Researcher: The target is Ruegeria sp. 1-(5-phosphoribosyl)-5-[(5-phosphoribosylamino)methylideneamino] imidazole-4-carboxamide isomerase 1 (hisA1).

Target sequence: MMIYPTMELLDGRCVTLDKGNLDAPMIWHVDPVETAKGFAEAGAEWMHLTDFNALQGDSSNQDLVEELIRTAGLPIQLGGGIRSREQAEFWIEKGVGRVVIGTMAAYDPAAVAELAKYYPDQVVLAVDVWQGQVMTEGWRKSGAWTPEAFVKAFGNAPFAGILVTDIDSDMSDLDAQLGLISGLAEQAHSPVIASGVVRSKDDISRLKYLPNISGALVGRALFNKTITLEEAMETAQPNPEPVAEFL

Starting nanobody: EVQLVESGGGLVQPGGSLTLSCAASGFTVSSYYLAWYRQAPGKKRELVAGITQHGGTLYRDSVRGRFTISRDNAKNSVYLQMNSLRAEDTAVYYCVTYTEEMMVAFDYWGQGTLVTVSS

Modeller: Every structure and verdict here rests on computed predictions of the interface, not on measurements.

Researcher: Numbering each chain sequentially, would Thr52→Asn in CDR2 make the binder better? The threonine grazes target Gly12 and Asp31.

Modeller: Probably not; it looks far worse, with no reliable predicted pose. The site may need threonine's compact shape, though such light contacts hardly explain the drop. The start remains the running best.

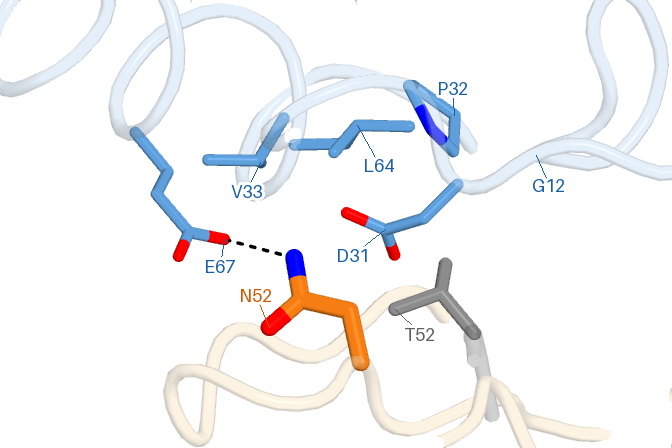
Thr52→Asn, with the old side chain gray, the new one orange, and target residues including Gly12 and Asp31 blue. Throughout, dashed lines are the polar contacts of just the one model drawn; the text goes by what most predictions agree on, which may be fewer bonds.

Researcher: CDR3's Met103 brushes target Ile27 and Trp28. Does Met103→Glu do anything to binding at all?

Modeller: Yes, it strengthens predicted binding and joins the running best. Glutamate only skims Trp28, while binder Tyr33 gains packing against target Asp11. A charged side chain may suit this apparently exposed position.

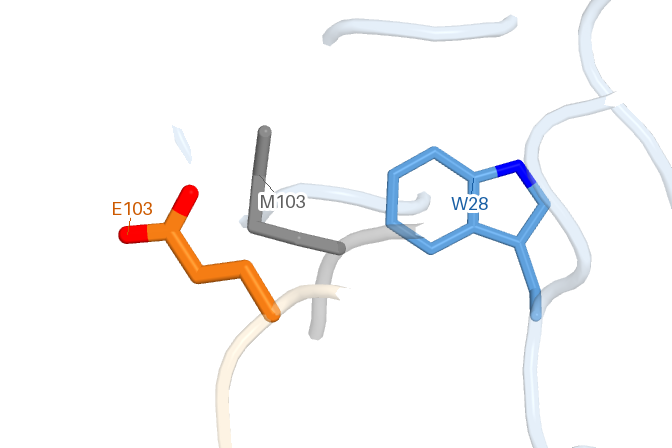
Met103→Glu with target Trp28.

Researcher: CDR2's Gln53 hydrogen-bonds to the target's Val30 backbone and lies against Asp31, bonding to it through its own backbone. Does Gln53→Leu weaken or strengthen the grip?

Modeller: It weakens the modelled grip, so glutamine stays. Leucine keeps the Asp31 contacts but cannot make the Val30 bond, and binder His54 loses its backbone bond to Asp31. Either loss could contribute.

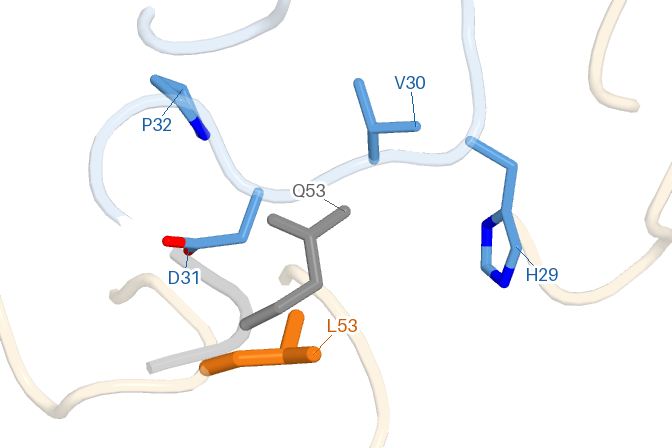
Gln53→Leu with target Val30 and Asp31.

Researcher: CDR1's Tyr33 bonds to the target's Asp11 backbone and covers Asp11, Gly12 and Arg13. CDR3's Tyr98 rests on target Arg13, Ile27 and His29. What would you expect from Tyr33→Ser with Tyr98→Val?

Modeller: Expect much weaker binding, so neither is kept. No dependable pose emerges. Removing two rings probably strips out too much packing, but this variant cannot apportion the blame.

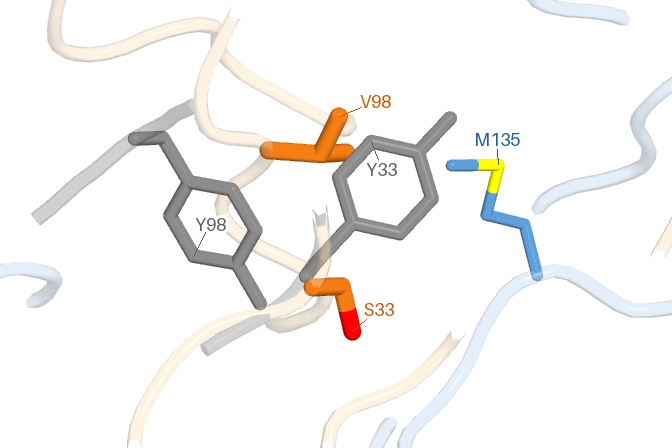
Tyr33→Ser and Tyr98→Val with target Met135, the old binder overlaid on the new pose.

Researcher: CDR2's Gly56 just reaches target Glu67. Is Gly56→Ala worth synthesizing for tighter binding?

Modeller: No, it is predicted to bind worse and is dropped. Alanine brushes Leu64 and Glu67 on a target helix, and neighbouring hydrogen bonds rearrange. Its methyl may take up room without offering the carboxylate a partner.

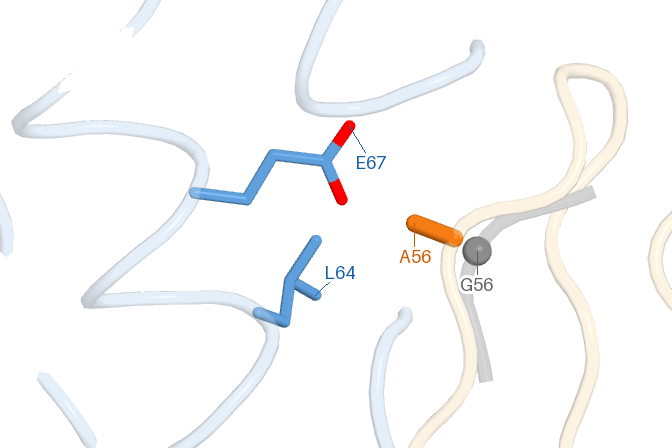
Gly56→Ala with target Leu64 and Glu67.

Researcher: Would Gly56→Ser, by that same glutamate, plus Leu58→Val make the binder better? CDR2's Leu58 sits against target Asp11, Gly12 and Ser60.

Modeller: Probably, yes; the prediction improves, and both enter the running best. Serine hydrogen-bonds to Glu67, while valine meets target Gly12, Ser60 and Leu64. Binder Thr52 gains a bond to target Asp31, but it does that with alanine too. The new hydroxyl or valine's fit is therefore a likelier cause.

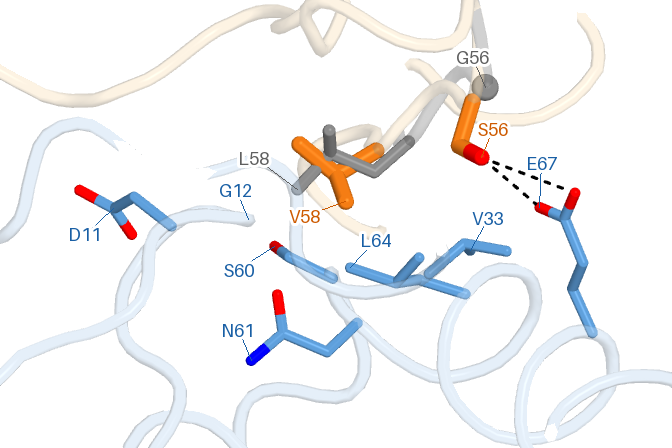
Gly56→Ser and Leu58→Val with target Gly12, Ser60, Leu64 and Glu67.

Researcher: Binder Ser56 now bonds to target Glu67, and CDR3's Val104 contacts target Ala24. Does Ser56→Tyr with Val104→Tyr do anything to binding?

Modeller: Not really; the pair is predicted to be neutral, and the running best stands. Tyr56 lies against target Val33 and Glu67 without the hydrogen bond, and Tyr104 grazes target Ile27 and His29. Gains and losses may cancel.

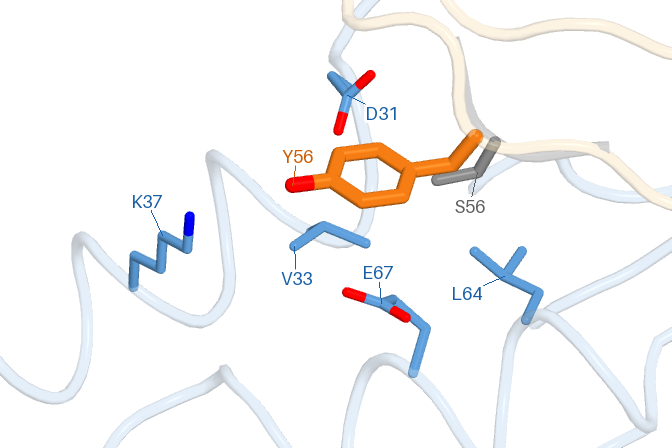
Ser56→Tyr with target Val33 and Glu67.

Researcher: Binder Tyr33 holds the target's Asp11 backbone, Gly12 and Arg13, while binder Thr52 bonds to target Asp31 and touches Pro32. Does Tyr33→Lys with Thr52→Ala weaken or strengthen the grip?

Modeller: It sharply weakens the predicted grip, so both are discarded. The binder's placement becomes uncertain. Lysine lacks the flat ring and alanine the hydroxyl; either could matter.

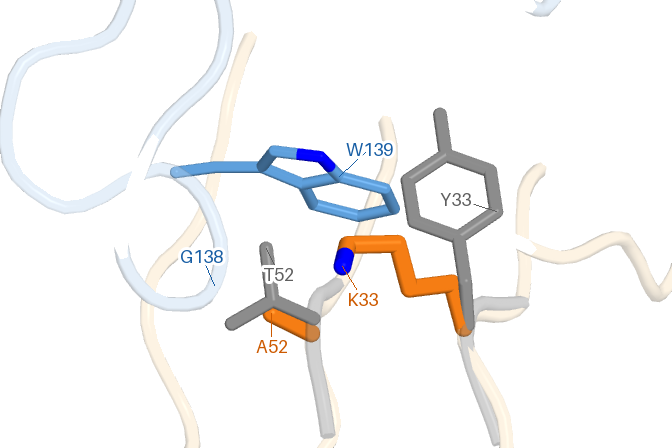
Tyr33→Lys and Thr52→Ala with target Gly138 and Trp139, the old binder overlaid on the new pose.

Researcher: In CDR3, Val104 rests on target Ala24 and Phe106 on target Arg13. What would you expect from Val104→Arg with Phe106→Glu?

Modeller: Expect stronger binding, probably; this becomes the running best. Arginine skims target Pro25 and Met26, glutamate has no lasting contact, and binder Ala105 gains packing against target Ile27. The loop may settle better, but the contacts don't clearly explain the gain or single out either substitution.

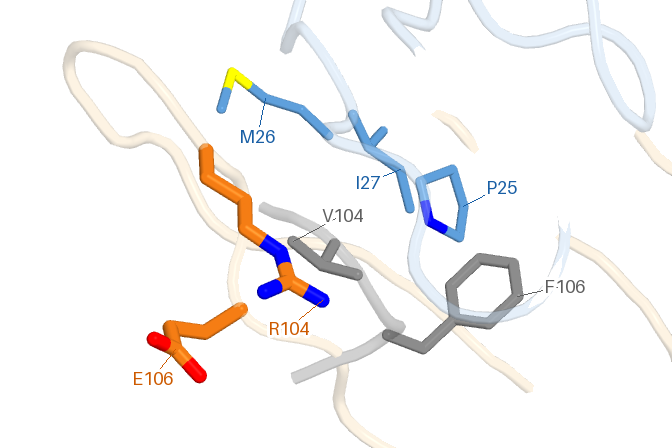
Val104→Arg and Phe106→Glu with target Pro25, Met26 and Ile27, the old binder overlaid on the new pose.

Researcher: Binder Ser56 still bonds to target Glu67. Is Ser56→Tyr alone worth synthesizing?

Modeller: No, predicted binding is far worse, so serine stays. The ring contacts target Val33, Leu64 and Glu67, but the hydrogen bond goes, and binder Tyr32 and Glu100 lose their packing against target His29. Its bulk may shift the binder. The earlier neutral pair has different residues at binder positions 104 and 106, so the cost seems to depend on context.

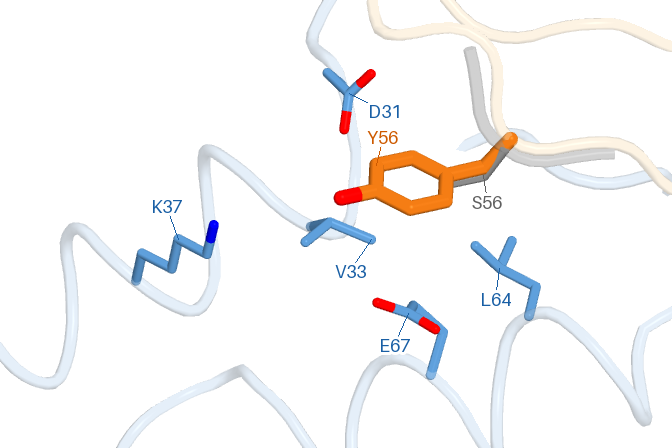
Ser56→Tyr with target Val33, Leu64 and Glu67.

Researcher: CDR2's His54 leans on target Asp31 and bonds to it through its backbone. Would His54→Asn make the binder better?

Modeller: Probably not; it looks far worse, and histidine stays. No convincing complex is predicted. Asparagine could offer the same backbone bond, which suggests the ring itself matters.

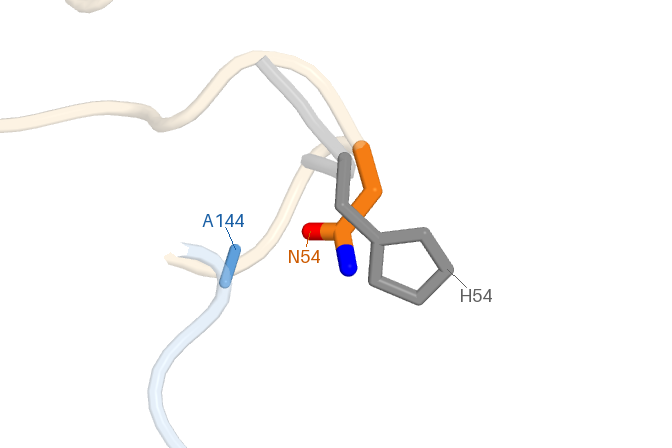
His54→Asn with target Ala144, the old binder overlaid on the new pose.

Researcher: Binder Tyr98 bonds to target Arg13 and lies across it and Ile27; binder Glu103 brushes target Met26 and Trp28. Does Tyr98→Asp with Glu103→Asp do anything to binding?

Modeller: Not really; predicted binding is about level, and neither is kept. Asp98 forms a salt bridge with Arg13 and a hydrogen bond with target His29, while Asp103 has no stable partner. Binder Asp107 also pairs with Arg13, so charge attraction may offset the lost packing.

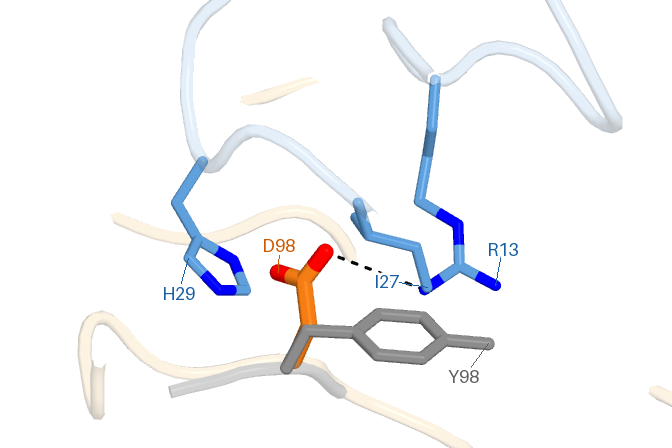
Tyr98→Asp with target Arg13, Ile27 and His29.

Researcher: CDR3's Glu100 sits against target His29. Does Glu100→Gln weaken or strengthen the grip?

Modeller: Neither; the modelled grip is essentially unchanged, so glutamate stays. Glutamine meets target Met26 and Trp28 and bonds to the His29 backbone. These extra contacts bring no evident benefit, perhaps because they replace interactions with water.

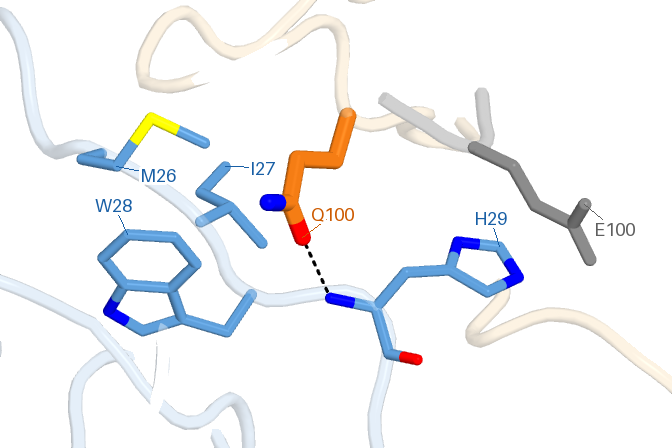
Glu100→Gln with target Met26, Trp28 and His29, the old binder overlaid on the new pose.

Researcher: Binder Tyr33 bonds to the target's Asp11 backbone and rests against Arg13. What would you expect from Tyr33→Ser alone?

Modeller: Expect much weaker binding; tyrosine stays. The variant finds no trustworthy pose. Serine keeps a hydroxyl but is probably too short to reach that backbone or cover Arg13. This substitution alone could account for the earlier drop alongside Tyr98→Val.

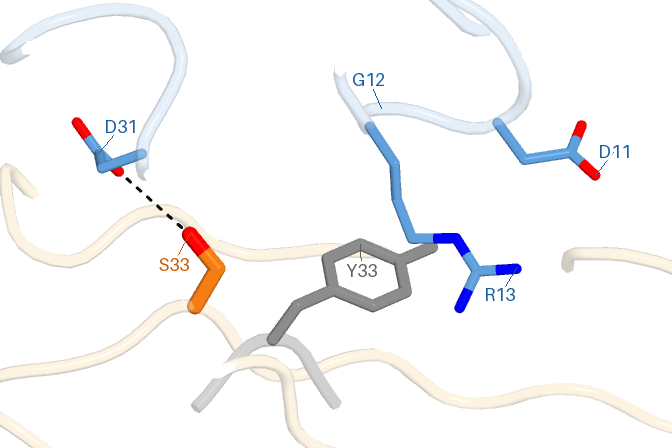
Tyr33→Ser with target Asp11, Gly12 and Arg13.

Researcher: Which design is best overall?

Modeller: The one carrying Gly56→Ser, Leu58→Val, Met103→Glu, Val104→Arg and Phe106→Glu. It ranks far above the start, with a confidently predicted interface.

Final sequence: EVQLVESGGGLVQPGGSLTLSCAASGFTVSSYYLAWYRQAPGKKRELVAGITQHGSTVYRDSVRGRFTISRDNAKNSVYLQMNSLRAEDTAVYYCVTYTEEMERAEDYWGQGTLVTVSS

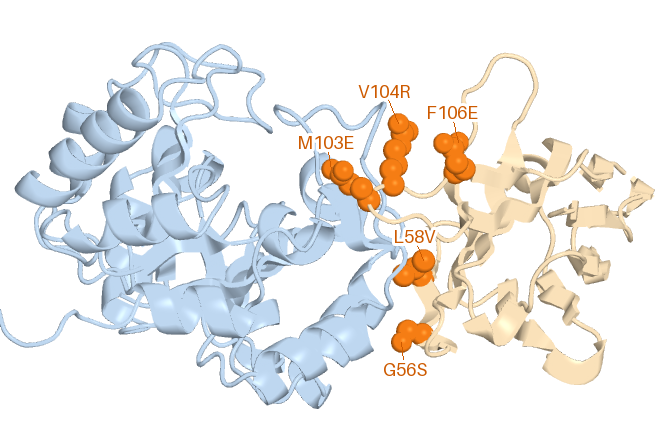
The final complex, with the target pale blue, the binder pale orange and side chains that differ from the start as orange spheres.

Researcher: What does this target want from a binder?

Modeller: The predictions favor a tyrosine at binder position 33, spanning the target's Asp11 backbone and Arg13. In CDR2, they favor Thr52's compact hydroxyl, Gln53's amide and His54's ring around target Asp31, plus a small hydrogen-bond donor at 56 facing target Glu67, together with valine at 58. Framework Tyr37, Leu47, Asp61 and Arg64 also make contact, though no variant probes them.

CDR3 appears more tolerant. Its Ala105 pairs backbones with target Ile27, and position 98 can meet target Arg13 with a ring or, apparently, an acid. Charged residues are favored at its lightly engaged position 103 and, as a pair, at 104 and 106.

The predictions argue against shrinking binder Tyr33, asparagine at 52 or 54, leucine at 53, and alanine or a lone tyrosine substitution at 56.